# Fitting a minibinder to Hahella FliJ

The surface this binder covers on the flagellar protein FliJ from Hahella consists of two helical stretches and the loop between them, with hydrophobic side chains bordered by charged ones. The binder is a 63-residue miniprotein that meets it with its second and third helices.

Target sequence: MSAKRRIKALEITRTTTSIKLFRELEQVQALHEQYSALVNKIQRIDTEIEYSEIALRKFQTPGAACDINDLILIQGVLKELNFRRNEVAGLMEEMHEALQEHRLDVALLRRRREELDKRKKLVIASEEALRNNKLDTELSELRRSQKL

Starting binder sequence: MDAFDRTLDELEGEIVSPEPREYLEKVRRARRNLKANGADPEFIRFFERMWIAMLRRKIRASR

In silico complex, binder last:
């Protein structure tokens, strides 16, 4: 394969690698945004759990206006909040795993692109060296011919 | 009558079985007791949202 064809093949492969890298970076960004939204949702749920626990304690204070059904209703809210929290935590775990997979792919694609750049530089430098040696040889032969 | 009471009245019209009706009545009482116990309006609005959502679920399950 000629040097020109090798350089062209490396350029095509580098372009394909860059397209894949861009897609992976878009996925990382999208997952990161979704993960951040879930973190905020967990924080809201934790605040709502705290509210419910405070309300429950107030209803159990001597002299408070309270009916047993009030305690049951607040405990029902707590049960619902814990259920929602577990759902969100599960989604966060799934997104964390997906995010790690895409970040590894980004790292591998960047490394591949760097290697392709190094190979291209080596082919170019080798071709230039061969051209320069050929020119020097021709000039030397020309000079010898002219002395005769 | 505030927006919460209007919402409960609308949902009451959708109730066809005793369980959601009993739940709705308990919610009205619990809300009054939250206010009587000095609950922060933000807490009351939070519980209003939760109880409405749970009542809607009970109504759907009863159909």
């Amino acid at each position: 394969m000629s040097a020109k064809r090798r350089i062209k093949a490396l350029e095509i492969t580098r372009t394909t690698t860059s397209i894949k890298l861009f897609r992976e970076l878009e996925q990382v960004q999208a997952l990161h945004e979704q993960y951040s939204a879930l973190v905020n949702k967990i924080q809201r749920i934790d605040t709502e759990i705290e509210y419910s626990e405070i309300a429950l304690r107030k209803f159990q204070t001597p002299g408070a206006a309270c009916d047993i059904n009030d305690l049951i209703l607040i405990q029902g809210v707590l049960k619902e909040l814990n259920f929602r929290r577990n759902e969100v935590a599960g989604l966060m775990e799934e997104m964390h795993e997906a995010l790690q997979e895409h970040r590894l792919d980004v790292a591998l694609l960047r490394r591949r692109r760097e290697e392709l750049d190094k190979r291209k530089k080596l082919v170019i430098a080798s071709e230039e060296a061969l051209r320069n040696n050929k020119l020097d040889t021709e000039l030397s032969e020309l000079r010898r011919s002219q002395k005769l | 009558m505030d927006a919460f009471d209007r919402t409960l009245d609308e949902l009451e019209g959708e109730i066809v079985s005793p369980e959601p009706r009993e739940y709705l009545e308990k919610v009205r009482r619990a809300r009054r007791n939250l206010k009587a116990n000095g609950a922060d309006p933000e807490f009351i609005r939070f519980f209003e949202r939760m109880w409405i959502a749970m009542l809607r679920r009970k109504i759907r399950a009863s159909r």

In the starting design, binder helix 2 lies against target F59, the A64–D67 loop, N69, D70 and L73. Binder helix 3 covers target residues from E48 to A55 and from L73 to R84.

Every structure here is a computational estimate, as is every gain, loss or tie in binding. Each candidate makes one edit to the best design so far and is compared with that design.

## Helices 2 and 3 along the binding face

Q: Predict the consequence of K26F for target engagement.

A: Probably much weaker engagement. Binder K26, in helix 2, rests against target N69 and L73. With phenylalanine there, the binder has no reliably modelled placement. A ring might seem a good partner for leucine, but it may be too broad and rigid for the space that a flexible lysine occupies. The starting design stays.

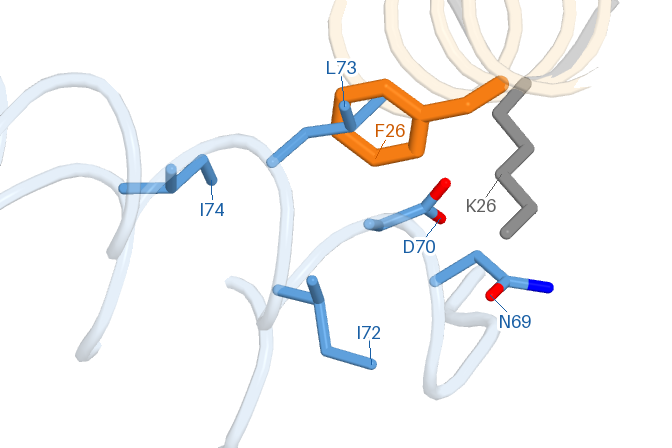
K26F laid onto the earlier design's pose near target N69, D70 and L73, with the old side chain gray, the new one orange and target residues blue. The close-ups each come from a single predicted structure, whose polar contacts are dashed; the text goes by what most predictions agree on, which may be fewer bonds.

Q: True or false: compared with the best design so far, A30V changes binding very little.

A: False; predicted binding deteriorates greatly. Binder A30, in helix 2, sits against target D70, and the valine version yields no dependable complex. The likely reading is that the helix approaches the target too closely here for a branched side chain. Alanine is kept.

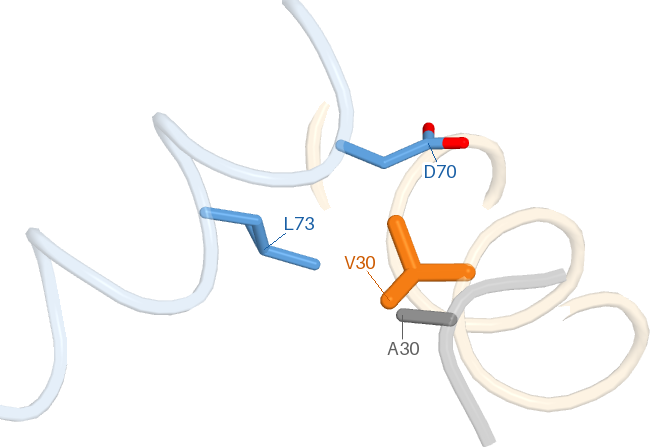
A30V beside target D70 and L73.

Q: What is the expected binding outcome of F46Y?

A: Probably diminished binding. Binder F46, in helix 3, touches target E48, V77 and L81. Tyrosine leaves V77 and L81 for Y51 and S52, hydrogen bonding to S52 and the E48 backbone. Elsewhere, binder A39 gains target F59 and binder F43 gains A55, while binder K26 loses N69 and binder N33 loses F59 and A65. The new hydrogen bonds apparently do not pay for burying a hydroxyl and rearranging the interface. The edit is dropped.

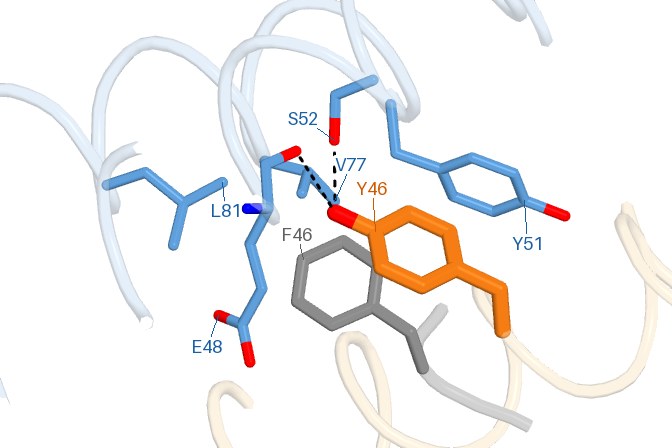
F46Y among target E48, Y51, S52, V77 and L81.

Q: Predict how L34D affects target engagement.

A: Probably far weaker engagement. Binder L34, in helix 2, leans on the ring of target F59. With aspartate, no convincing bound arrangement emerges. A short, charged side chain prefers water, so it plausibly both removes a hydrophobic contact and resists burial. Leucine stays.

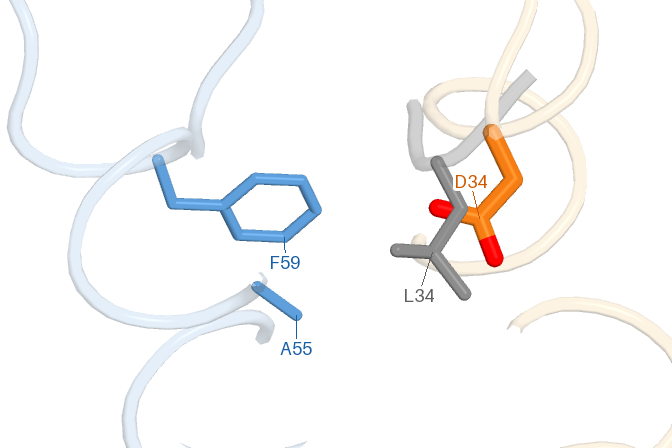
L34D laid onto the earlier design's pose, near target A55 and F59.

Q: True or false: K26E makes very little difference to binding.

A: False; modelled binding deteriorates. Lysine's contacts with target N69 and L73 give way to an uncertain placement of the whole binder. The edit reverses a charge near the acidic target residues D67 and D70, so repulsion is a reasonable suspect. It is not carried forward.

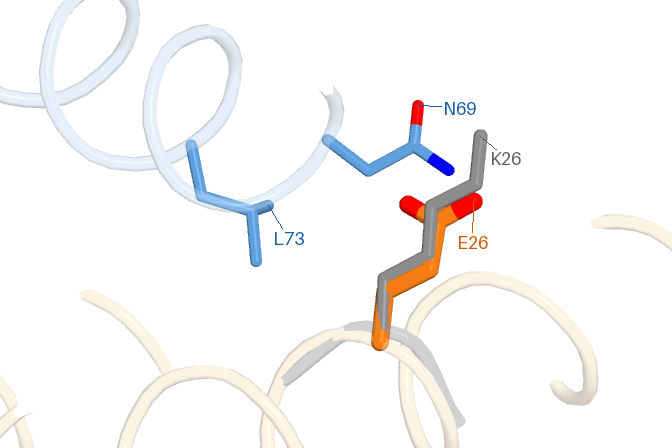
K26E beside target N69 and L73.

Q: What binding outcome is expected from Y23F?

A: Probably reduced binding. Binder Y23, in helix 2, lies on target L73, and the phenylalanine version cannot be placed with confidence. Only a hydroxyl is removed, and it has no evident hydrogen bond to the target, so the contacts do not explain the loss. The starting design remains the best so far.

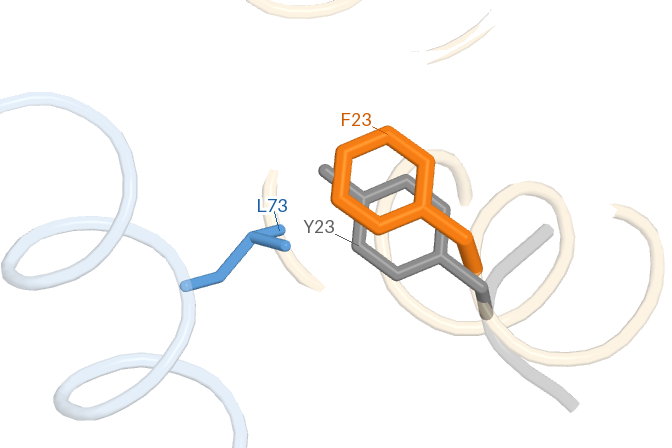
Y23F next to target L73.

## Helix 3 and the middle of helix 2

Q: Predict what A53E does to target engagement.

A: Probably stronger engagement. Binder A53, in helix 3, makes no lasting contact with the target, whereas glutamate reaches target R84 and forms a salt bridge. That arginine also lies near the like-charged binder R57, so the acid may both add an attraction and ease a repulsion. A53E is carried forward as the best design so far.

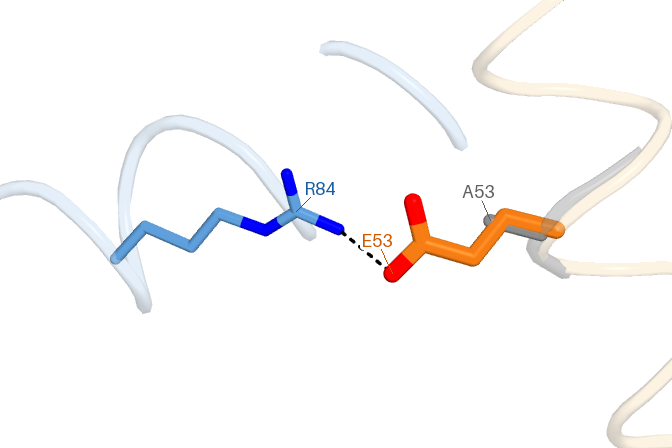
A53E with target R84.

Q: True or false: F46L changes binding very little.

A: True, by prediction. Binder F46 contacts target E48, V77 and L81, while leucine contacts E48 and Y51. Binder W51 gains a hydrogen bond to the target L73 backbone, and binder E42 no longer packs against target Y51. A sizeable hydrophobic side chain seems sufficient here, even without a ring or a reach to V77 and L81. The tie leaves phenylalanine in place.

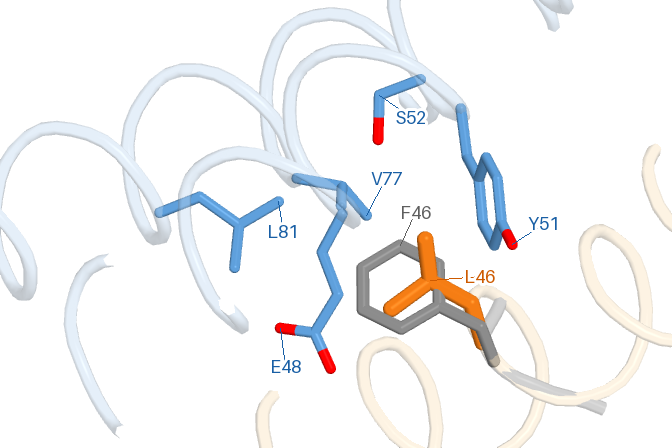
F46L among target E48, Y51, S52, V77 and L81.

Q: What is the expected binding outcome of A30K?

A: Probably greatly diminished binding. Where alanine sits against target D70, lysine might be imagined to form a salt bridge. Instead the binder is modelled in a different pose, with K30 touching and pairing with target E94. As with valine, the original site probably lacks room, and a complementary charge does not help if it cannot fit. Alanine stays.

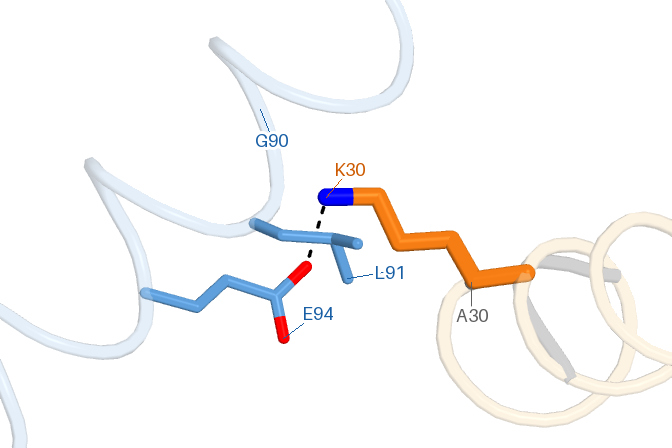
A30K near target G90, L91 and E94, with the old binder laid onto the new pose.

Q: Predict the effect of F46T on target engagement.

A: Probably much weaker engagement. Of phenylalanine's target partners E48, V77 and L81, threonine keeps only E48. Binder V27 also loses target L73, binder N33 loses A65, and binder E42 loses its packing on Y51, while binder R49 comes near the like-charged target R84. Leucine gives up V77 and L81 without penalty, so threonine's small size and polarity are the likelier trouble. The edit is dropped.

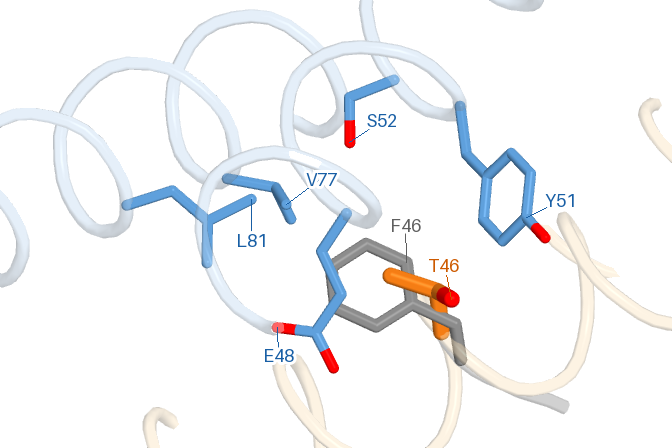
F46T among target E48, Y51, S52, V77 and L81.

## Around the target's loop

Q: True or false: binding changes very little with N37Q.

A: False; computed binding deteriorates. Binder N37, in helix 2, touches target A64 and hydrogen bonds to the backbone of A65. Glutamine loses both and rests on F59. Binder N33 also loses A65, and binder E42 loses its hydrogen bond and packing with target Y51. The extra methylene probably puts the amide out of register with the loop backbone. Asparagine is kept.

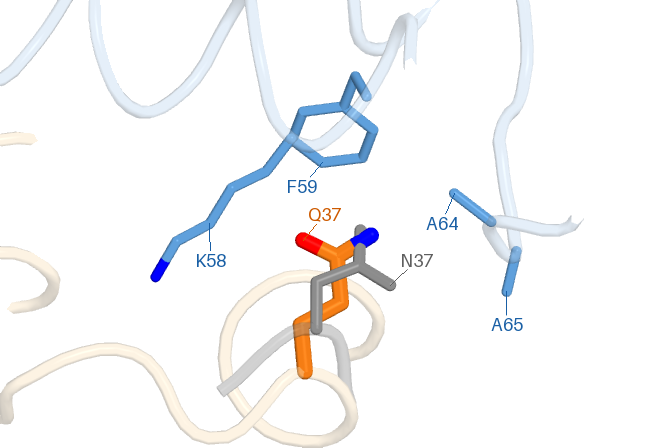
N37Q near target K58, F59, A64 and A65.

Q: What outcome for binding is expected from K26I?

A: Probably sharply diminished binding. In the best design so far, binder K26 touches target N69, and with isoleucine no trustworthy pose is found. Isoleucine branches close to the backbone, so together with phenylalanine it suggests that this spot handles bulky hydrophobic groups poorly. Lysine stays.

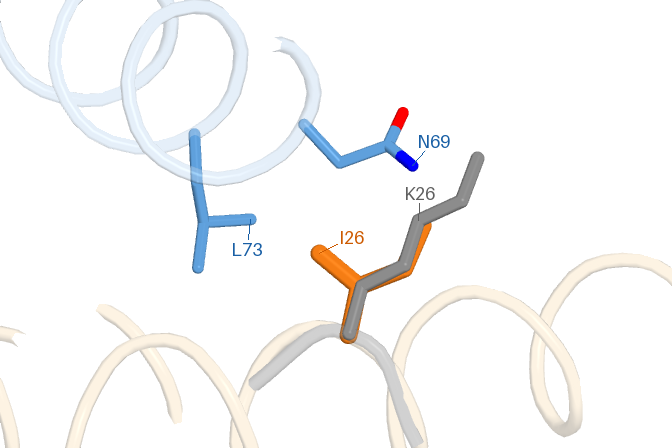
K26I beside target N69 and L73.

Q: Predict the consequence of R29K for target engagement.

A: Probably no real change in engagement. In the current design, binder R29 in helix 2 only grazes target N69 and D70. Lysine lies against D67 and forms a salt bridge with it, as arginine does in the starting design. Water likely competes well for these charges, leaving little net gain. Arginine is retained.

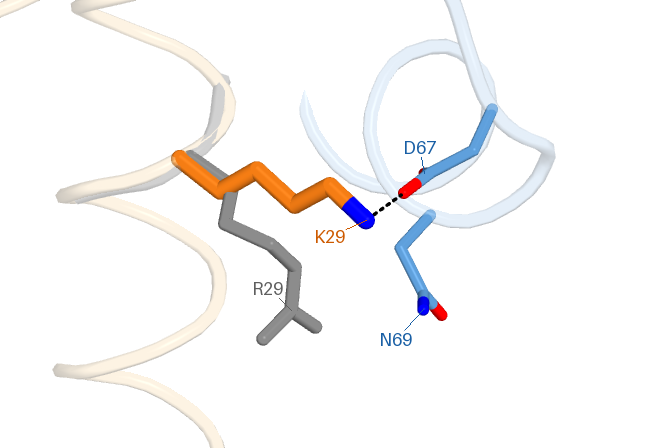
R29K near target D67 and N69.

## The Y51 and L73 patches

Q: True or false: F43I leaves binding nearly as it is.

A: False; predicted binding improves. Binder F43, in helix 3, packs against target Y51 and I54, and isoleucine keeps the same partners. Elsewhere, binder V27 loses target L73. These contacts do not account for the gain, though a more compact hydrophobic side chain may fit the patch better. The best design so far becomes A53E/F43I.

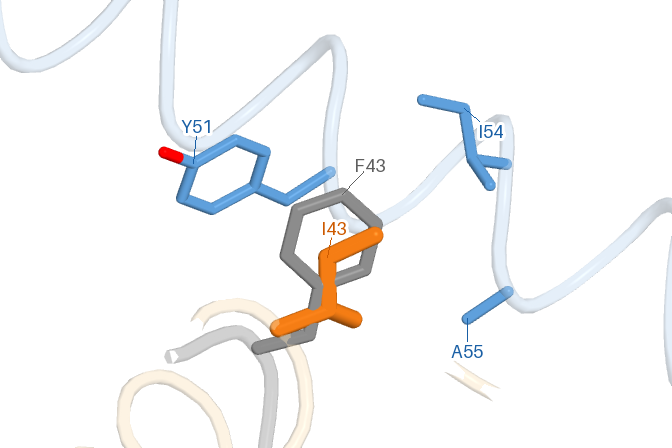
F43I against target Y51, I54 and A55.

Q: What is the expected binding outcome of F46Y in this new background?

A: Probably greatly diminished binding. This time tyrosine keeps all of phenylalanine's target partners, E48, Y51, V77 and L81, but gains no hydrogen bond. Neighbouring binder M50 loses target E80 and R84. An unpaired hydroxyl in a largely hydrophobic spot could be costly, which would fit the larger penalty here than in the earlier tyrosine candidate. Phenylalanine stays.

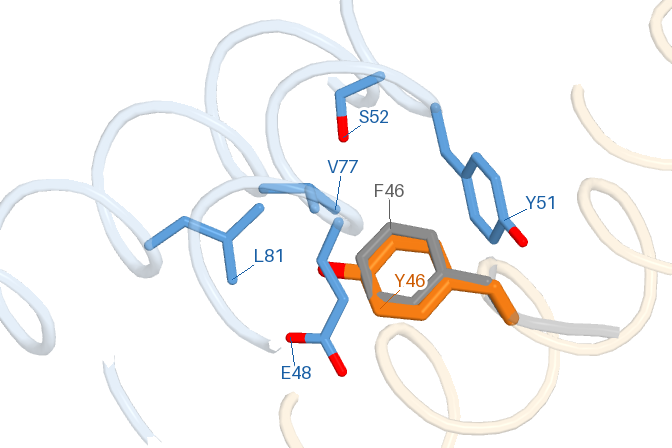
F46Y with target E48, Y51, S52, V77 and L81.

Q: Predict how target engagement responds to K26A.

A: Probably about the same engagement. Binder K26 here touches target N69 and L73, and alanine keeps only L73. Binder R29 also loses its packing and salt bridge with target D67. Lysine's charge and length thus look dispensable in this background, suggesting that phenylalanine, isoleucine and glutamate suffer from what they add. With no gain, the edit is not kept.

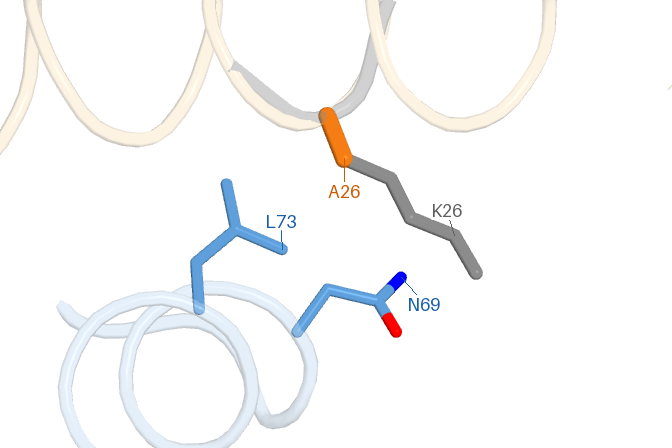
K26A beside target N69 and L73.

Q: True or false: W51F has very little effect on binding.

A: True, as modelled. Binder W51, in helix 3, covers target L73. Phenylalanine touches both L73 and V77, while binder A30 loses its contact with target D70. Either aromatic side chain seems able to cover this hydrophobic patch, with no clear need for tryptophan's second ring. Tryptophan remains.

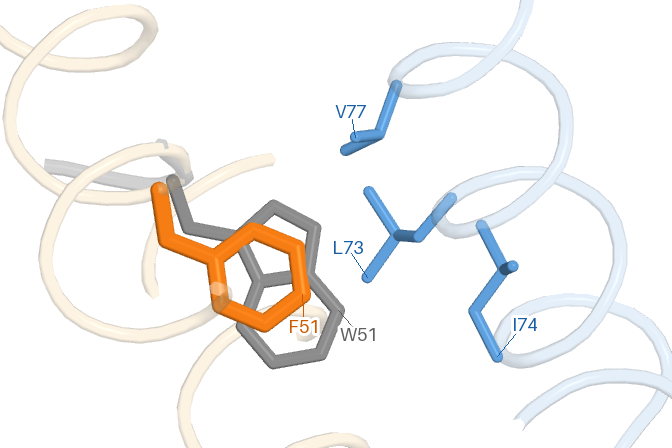
W51F near target L73, I74 and V77.

## Sites in helix 3 and helix 1

Q: What binding outcome is expected for I44T?

A: Probably unchanged binding. Binder position 44 is in helix 3, right beside I43, yet neither isoleucine nor threonine keeps up a contact with the target. Adjacent residues in a helix point in different directions, which may be why a smaller, more polar group is tolerated. The best design so far is unchanged.

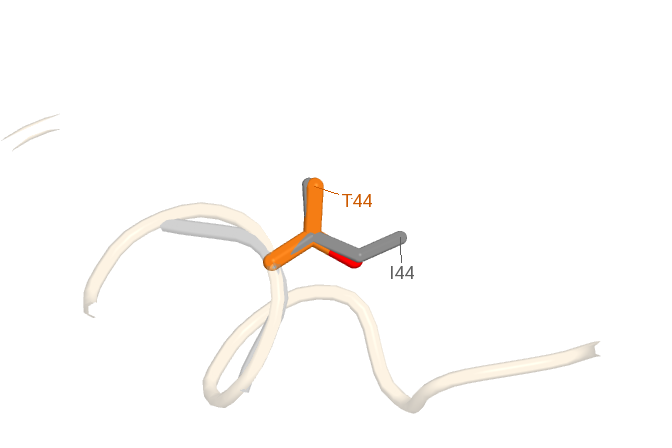
I44T, with no target residue close enough to be drawn.

Q: Predict the consequence of G13P for target engagement.

A: Probably little change in engagement. Binder position 13, in helix 1, makes no sustained target contact as glycine or proline, although binder V27 gains a contact with target L73. Proline often disrupts helices, but any local disturbance seems to matter little at the binding face. The edit is not adopted.

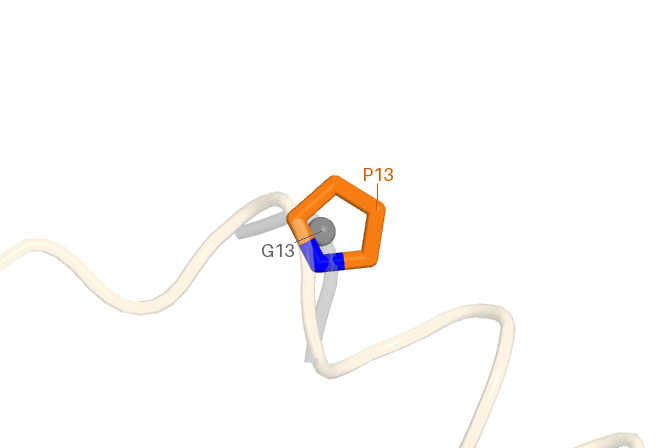
G13P, with no target residue near enough to be shown.

## What this target wants from a binder

The best design overall is A53E/F43I. It has a confidently modelled interface and is predicted to bind far better than the starting design.

Final binder sequence: MDAFDRTLDELEGEIVSPEPREYLEKVRRARRNLKANGADPEIIRFFERMWIEMLRRKIRASR

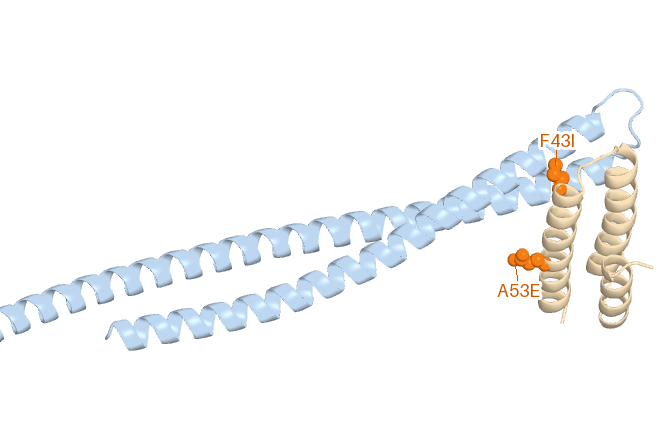
The whole final complex, with the target pale blue, the binder pale orange and the edited side chains of A53E/F43I as orange spheres.

On binder helix 3, the predictions favor a hydrophobic face with an acid at its edge. They prefer isoleucine to phenylalanine at 43, against target Y51 and I54, and glutamate to alanine at 53, opposite target R84. Position 46 accepts phenylalanine or leucine, and position 51 accepts tryptophan or phenylalanine over target L73. Binder F47 and M50 also cover target V77, binder E42 hydrogen bonds to target Y51, and binder R57 pairs with target E80, though no candidate tests these positions.

On helix 2, the predictions favor a close fit: tyrosine at 23 on target L73, alanine at 30 against D70, leucine at 34 on F59, and asparagine at 37 to meet the A65 backbone. The untested binder N33 hydrogen bonds to target D70. Position 26 takes lysine or alanine, and position 29 takes arginine or lysine.

The predictions disfavor larger side chains at binder position 30, bulky hydrophobic or acidic ones at 26, and hydroxyl-bearing ones at 46. They also argue against putting an acid at 34, lengthening the amide at 37, or removing the hydroxyl at 23.